The target was phosphoribosyl-ATP pyrophosphatase from Eubacteriales, an enzyme of histidine biosynthesis, though the chain used may be only one domain of it. Its site was largely helical, mixing tyrosines with acidic and basic side chains beside a short loop. The binder was a nanobody, numbered here sequentially along its chain. All structures and binding effects were computed, not measured, and may be mistaken.

Target sequence: MNQNNVIKDLYEIIEDRKINPGENSYTSYLFEKGLDKILKKVGEECSEVIIGSKNNNKNEIIYEISDLIYHILVLMVEQNIKLEDIEKELSKRREKTGNKKPERIGVDKNS

Starting nanobody: QVQLQESGGGLVQAGGSLRLSCAASGNILSIGIMGWYRQAPGKEREFVAAISRGGSTDYADSVKGRFTISRDNAKNTVYLQMNSLKPEDTAVYYCASLWGSYWGQGTQVTVSS

The predicted pose of the binder on its target:
């Protein structure tokens, strides 16, 4: 079991910032402005990923992907979507892929 | 491991302008979204402005249209241009990373009426 789960830790921090807005953080600001602001940030960061990829700059791509992930997690908290919901959906898709092979290979149960 | 150094604060009359700078040093490749916060005497710290590494900006409603955040990634420096300053802008201004892992020591801005 991997004990170092940065994405889960980040999700929990974002969740705390929504519940405890008294710190007046950037995350709390996003929740105060609401869904439309959060959606705009997701779109903007997605565009920056595209630009960084076009510039062929690995460090830029890593930073913009990280910023996009952060804003997606903010969106998930705003919409009451848990990381487990995403993991469940992805795990379901992986199991279906194993069932469609024409060979005798079974489904990979490790997720 | 990352140090943030603010500069540019001072005393200015209402309606005036100041430009704050925040220079980052150390393991600077770990810095993404940067922001400015401020804390007035007896008040809680509040968000002022943020800028992504790609240049996308956000502003608190109280400063929108008067303040402009920018960054020079080559110099690892973030700027806050403050125009049309008001006495209620008086505060210690802090540069910080998005996650709050790195904070500067603050620079005082005082706007006299």
């Amino acid at each position: 079991m991997n004990q170092n789960n940065v994405i889960k830790d980040l999700y929990e921090i974002i969740e705390d910032r929504k519940i405890n807005p008294g710190e007046n953080s950037y995350t709390s600001y996003l929740f105060e402005k609401g869904l439309d602001k959060i959606l705009k940030k997701v779109g903007e960061e997605c565009s920056e990923v595209i630009i960084g990829s076009k510039n062929n700059n690995k460090n830029e791509i890593i930073y913009e992907i990280s910023d996009l992930i952060y804003h997606i997690l903010v969106l998930m908290v705003e919409q009451n979507i848990k990381l487990e919901d995403i993991e469940k959906e992805l795990s379901k898709r992986r199991e279906k892929t194993g069932n469609k092979k024409p060979e005798r290979i079974g489904v990979d149960k490790n997720s | 491991q990352v140090q943030l150094q603010e500069s540019g604060g001072g005393l200015v009359q209402a309606g005036g302008s100041l430009r704050l700078s925040c220079a980052a040093s150390g393991n600077i490749l770990s810095i993404g979204i940067m922001g400015w916060y401020r804390q007035a005497p007896g008040k809680e710290r509040e968000f002022v402005a943020a800028i992504s590494r790609g240049g996308s900006t956000d502003y608190a409603d109280s400063v929108k249209g008067r303040f402009t955040i920018s960054r020079d990634n080559a110099k690892n420096t973030v700027y806050l241009q403050m125009n049309s300053l008001k006495p209620e802008d008086t505060a210690v201004y802090y540069c910080a990373s998005l996650w709050g892992s790195y904070w500067g020591q603050g620079t005082q801005v005082t706007v006299s009426s």

The first candidate put isoleucine in place of Asp58 in the nanobody's CDR2, which lay against the target's Tyr29 and formed salt bridges with its Lys37 and Lys41. The replacement was predicted to diminish binding greatly. No reliable binding arrangement emerged, plausibly because a hydrocarbon side chain cannot balance two lysine charges.

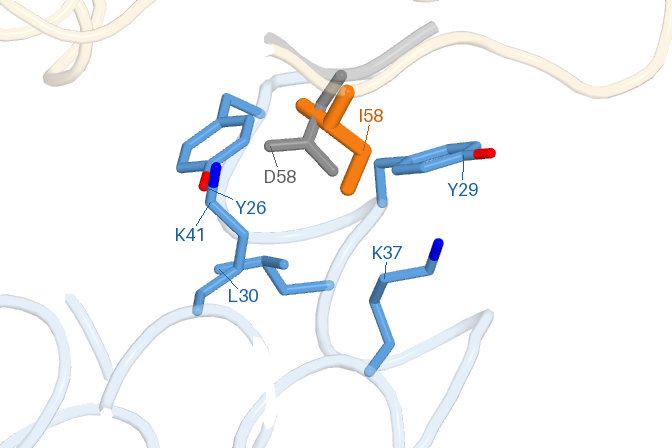
Isoleucine (orange) in place of Asp58 (gray), with target residues in blue, including Tyr29, Lys37 and Lys41. Here and below, any dashes link polar atoms that lie close in one sampled model; a bond that most other predictions lack is treated as absent in the text.

Valine in place of Leu98 altered a CDR3 residue that rested on the target's Tyr26 and Tyr70. This was predicted to boost binding, and the candidate became the baseline. Valine kept the Tyr26 contact, while neighboring Trp99 gained a hydrogen bond to the target's Asp67. Branching close to the backbone may have helped position the loop.

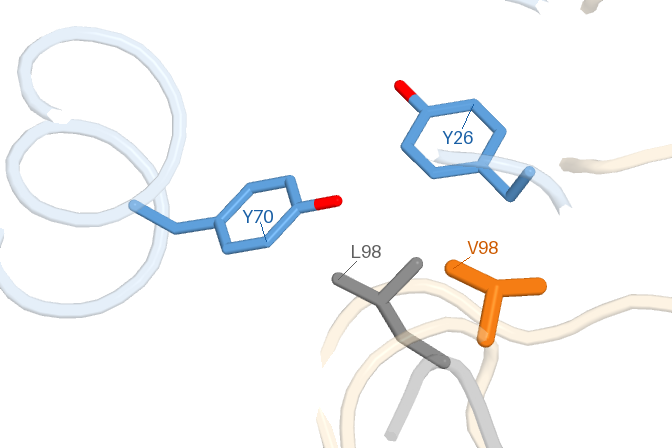
Valine in place of Leu98, with target Tyr26 and Tyr70.

Two CDR3 replacements then came together: glycine in place of Val98, which touched the target's Tyr26, and phenylalanine in place of Trp99, which met its Leu10, Tyr70 and Asp67. The pair was predicted to diminish binding. Glycine hardly reached Tyr26, and phenylalanine lost the Asp67 hydrogen bond, although its backbone gained one to the target's Arg17. Either replacement could have been responsible.

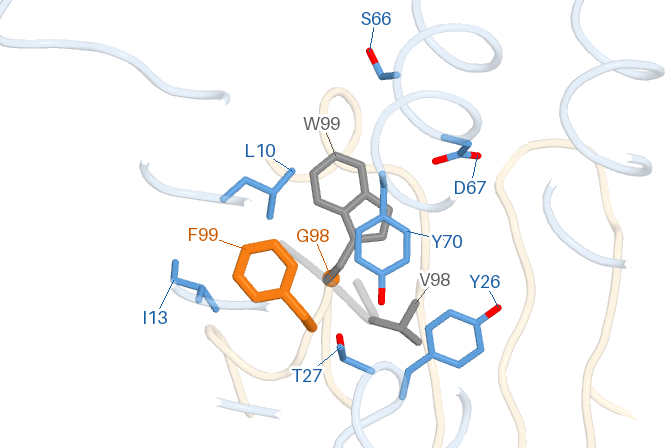
Glycine and phenylalanine in place of Val98 and Trp99, with target Leu10, Tyr26, Asp67 and Tyr70.

In CDR1, tryptophan in place of Ile33 enlarged a side chain that sat against the target's Asp67. Predicted binding diminished sharply. The complex could not be modelled with confidence, suggesting too little room for the double ring.

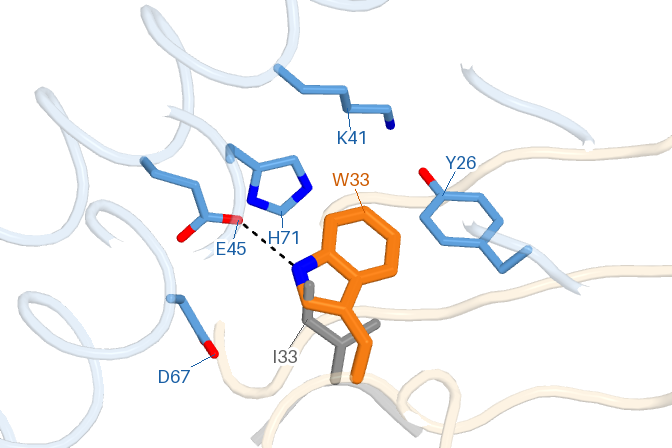
Tryptophan in place of Ile33, with target Tyr26, Asp67 and His71.

Valine in place of Leu29 shortened a CDR1 residue that only grazed the target's Tyr63. The candidate was predicted to diminish binding. Valine actually made fuller contact with Tyr63, while framework Phe47 left the target's Ser25. These shifts offered no clear explanation.

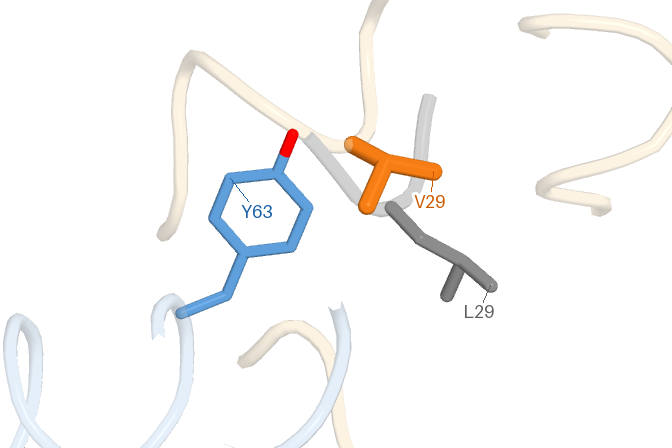
Valine in place of Leu29, with target Tyr63.

Next came tyrosine in place of Arg53, a CDR2 residue that lay along the target's Tyr63 and formed a salt bridge with its Glu64. A boost in binding was predicted, making this the new baseline. Tyrosine spread over the target's Glu60, Tyr63 and Glu64, and its backbone hydrogen-bonded to Asp67. Nearby nanobody residues gained contacts too, while the framework lost some. A broad ring apparently suited this surface better than a flexible, charged chain.

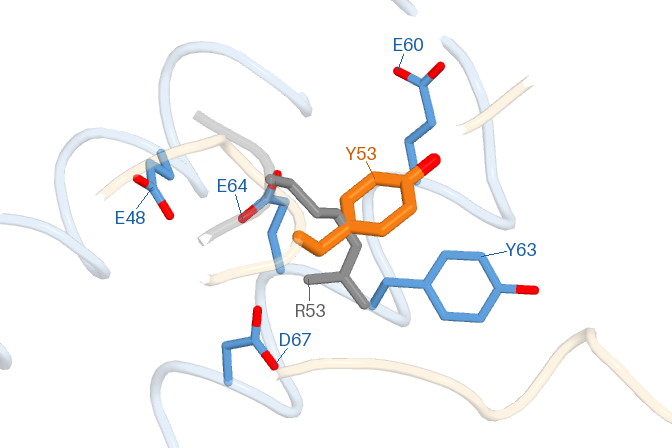
Tyrosine in place of Arg53, with target Glu60, Tyr63, Glu64 and Asp67.

In this baseline, the nanobody's Val98 touched the target's Tyr26 and Tyr70 and made a backbone hydrogen bond to its Arg17. With isoleucine in place of Val98, predicted binding was essentially unchanged, and valine stayed. The contacts were the same, consistent with the shared branching mattering more than an extra carbon.

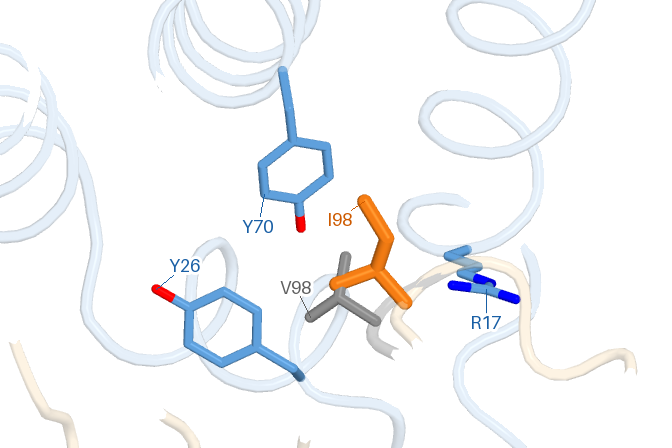
Isoleucine in place of Val98, with target Arg17, Tyr26 and Tyr70.

Histidine in place of Gly32 added a side chain where CDR1 just brushed the target's Asp67. It was predicted to diminish binding. Histidine reached the target's Tyr63, but the nanobody's Tyr53 lost its packing on Glu64 of the target, so the new ring may have displaced CDR2.

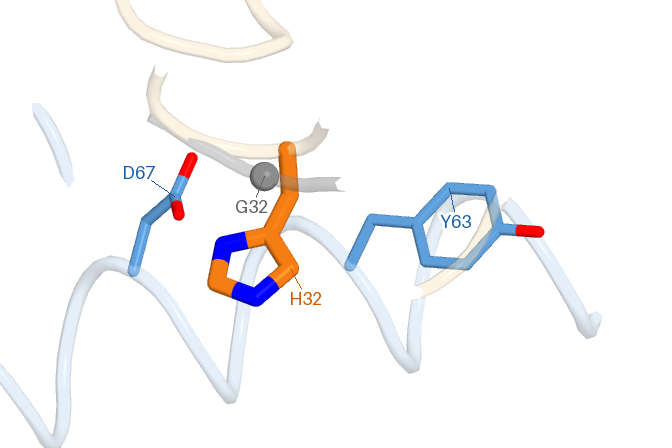
Histidine in place of Gly32, with target Tyr63 and Asp67.

Another candidate carried asparagine in place of Asp58, the CDR2 residue paired with the target's Lys37 and Lys41 and touching its Tyr26 and Tyr29. The prediction was for greatly diminished binding. Asparagine kept the tyrosine contacts and hydrogen-bonded to Lys37, but both salt bridges vanished. Since the shape hardly changed, this result and the isoleucine one pointed to a need for negative charge.

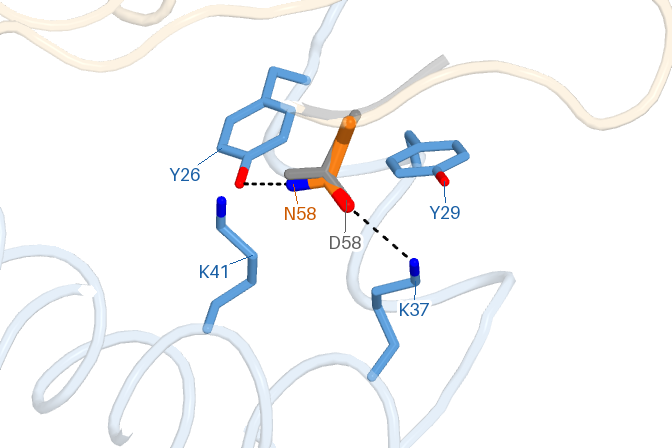
Asparagine in place of Asp58, with target Tyr26, Tyr29, Lys37 and Lys41.

Leucine in place of Ala50 lengthened a CDR2 side chain in contact with the target's Tyr26. This was predicted to diminish binding severely. No dependable complex was obtained, perhaps because the space beside the tyrosine held little more than a methyl group.

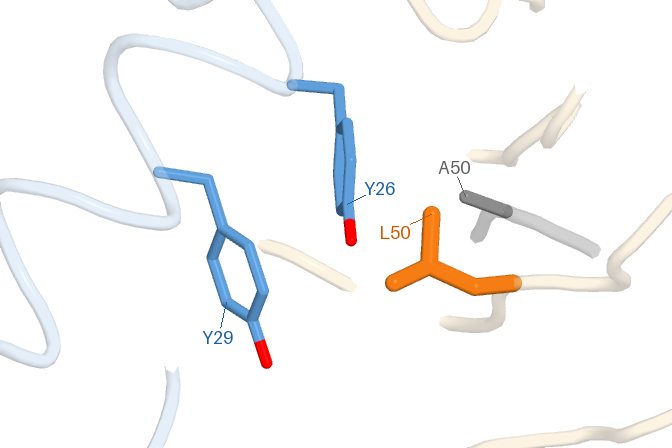
Leucine in place of Ala50, with target Tyr26 and Tyr29.

Proline in place of Tyr53 changed the CDR2 residue that covered the target's Glu60, Tyr63 and Glu64 and bonded through its backbone to Asp67. Binding was predicted to diminish steeply. Only the Tyr63 contact survived, and the nanobody's Ser56 lost its hydrogen bonds to the target's Glu48. Proline offers less surface and has no backbone NH to donate, and both probably mattered.

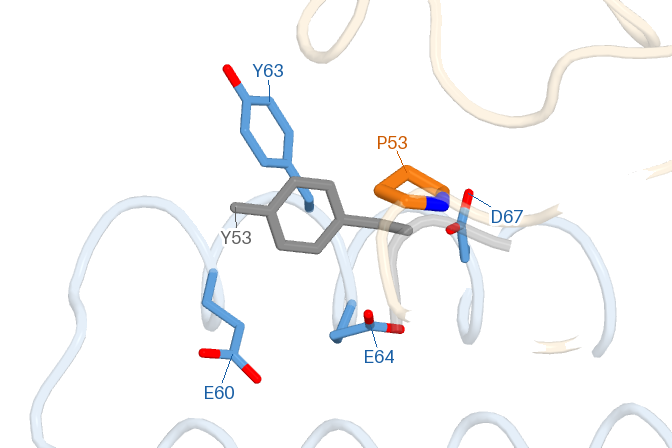
Proline in place of Tyr53, with target Glu60, Tyr63, Glu64 and Asp67.

Phenylalanine in place of Ser30, a CDR1 residue at the edge of the target's Tyr63, was combined with leucine in place of Tyr53, which spanned the target surface from Glu60 to Asp67. Together they were predicted to diminish binding greatly. Phenylalanine found no lasting partner, and leucine kept Glu60 and Glu64 but lost Tyr63 and Asp67. That fitted a preference for a ring at position 53, though the two effects could not be separated.

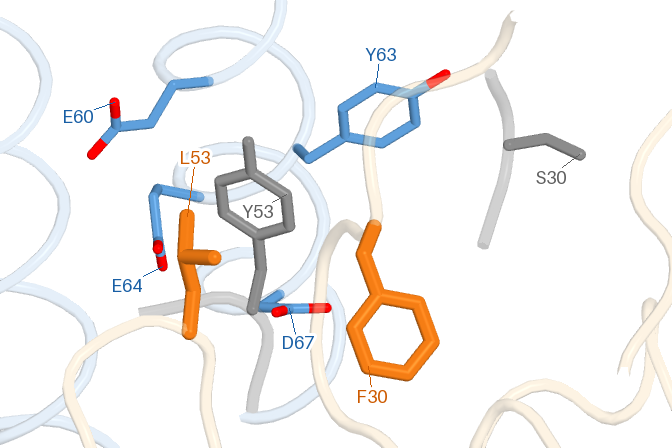
Phenylalanine and leucine in place of Ser30 and Tyr53, with target Glu60, Tyr63, Glu64 and Asp67.

Methionine in place of Ile31, a CDR1 residue without persistent target contact, accompanied tyrosine in place of Trp99, which in this baseline lay on the target's Leu10 and Tyr70. The combination was predicted to boost binding, and both were carried forward. Methionine likewise made no lasting contact. Tyrosine gave up Leu10, kept Tyr70 and hydrogen-bonded to the target's Asp67. That bond was a plausible contributor, but neither replacement was tested alone.

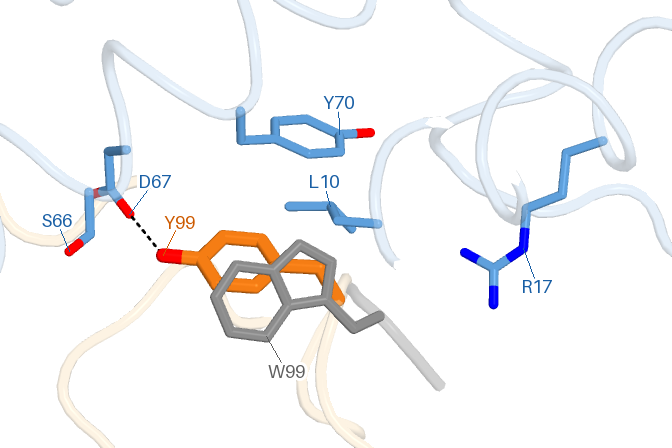
Tyrosine in place of Trp99, with target Leu10, Asp67 and Tyr70.

Within CDR2, tyrosine in place of Ala50, which touched the target's Tyr26, was paired with valine in place of Gly54, whose backbone hydrogen-bonded to its Glu64. Predicted binding diminished drastically, and no credible docking was found. Crowding at position 50 would echo the leucine result, but valine might also have strained the loop.

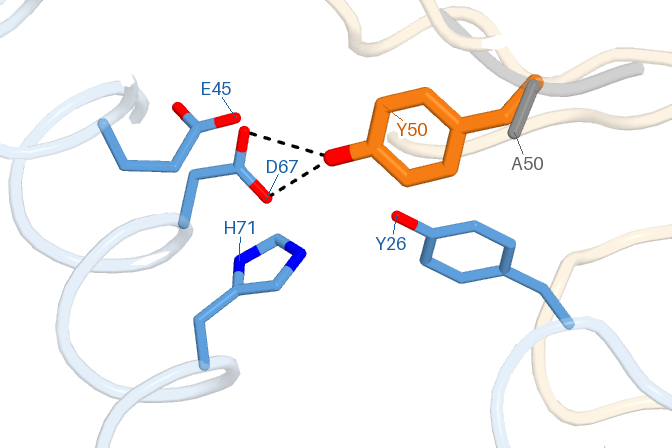
Tyrosine in place of Ala50, with target Tyr26, Glu45, Asp67 and His71.

Isoleucine in place of Ser56 altered a CDR2 residue that hydrogen-bonded to the target's Lys41 and Glu48 and touched its Glu44. The replacement was predicted to diminish binding. Isoleucine lay against the target's Glu44, Glu45 and Glu48 without hydrogen bonds, and the nanobody's Ser52 lost its own bond to Glu48. Covering carboxylates with hydrocarbon was probably a poor exchange.

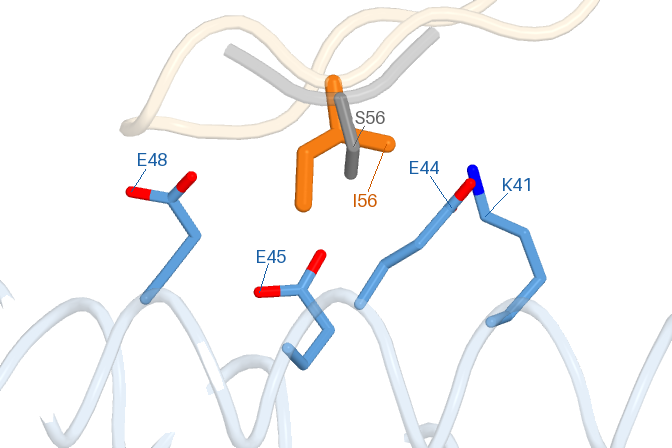
Isoleucine in place of Ser56, with target Lys41, Glu44, Glu45 and Glu48.

Histidine in place of Tyr99 changed the CDR3 ring that met the target's Tyr70 and hydrogen-bonded to its Asp67. Diminished binding was predicted. The Tyr70 contact remained but the hydrogen bond did not, presumably because histidine was too short to reach.

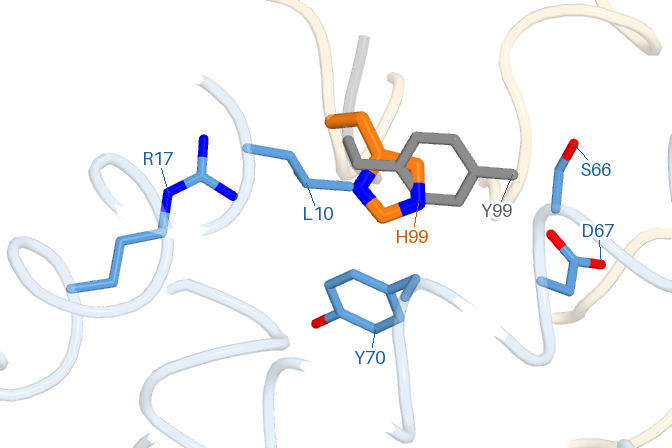
Histidine in place of Tyr99, with target Asp67 and Tyr70.

The best design overall therefore carried Met31, Tyr53, Val98 and Tyr99. It was predicted to bind far better than the starting nanobody, with moderate confidence in the modelled interface.

Final nanobody: QVQLQESGGGLVQAGGSLRLSCAASGNILSMGIMGWYRQAPGKEREFVAAISYGGSTDYADSVKGRFTISRDNAKNTVYLQMNSLKPEDTAVYYCASVYGSYWGQGTQVTVSS

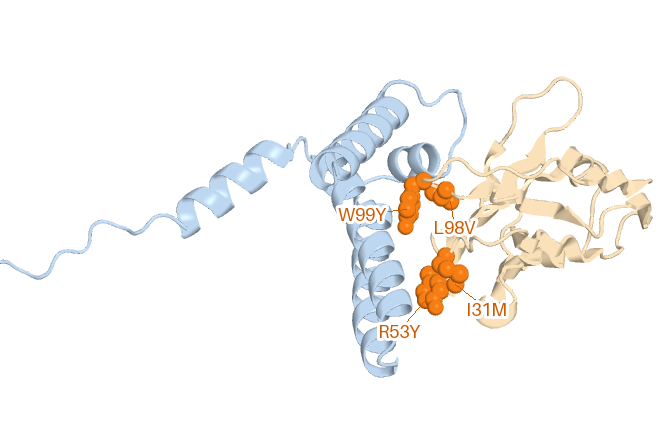
The final complex, with the target pale blue, the nanobody pale orange and side chains differing from the start as orange spheres.

For this target, the predictions favored an interface centered on CDR2: negatively charged Asp58 facing the target's Lys37 and Lys41, hydrogen-bonding Ser56 beside its Lys41 and Glu48, and aromatic Tyr53 across its Glu60, Tyr63 and Glu64. In CDR3, they favored valine or isoleucine at position 98, against the target's Tyr26 and Tyr70, and at position 99 a ring able to hydrogen-bond to its Asp67. They argued against neutralizing the nanobody's Asp58, making position 56 hydrophobic, putting proline at 53, shortening Leu29, or adding bulk at Gly32, Ile33 and Ala50.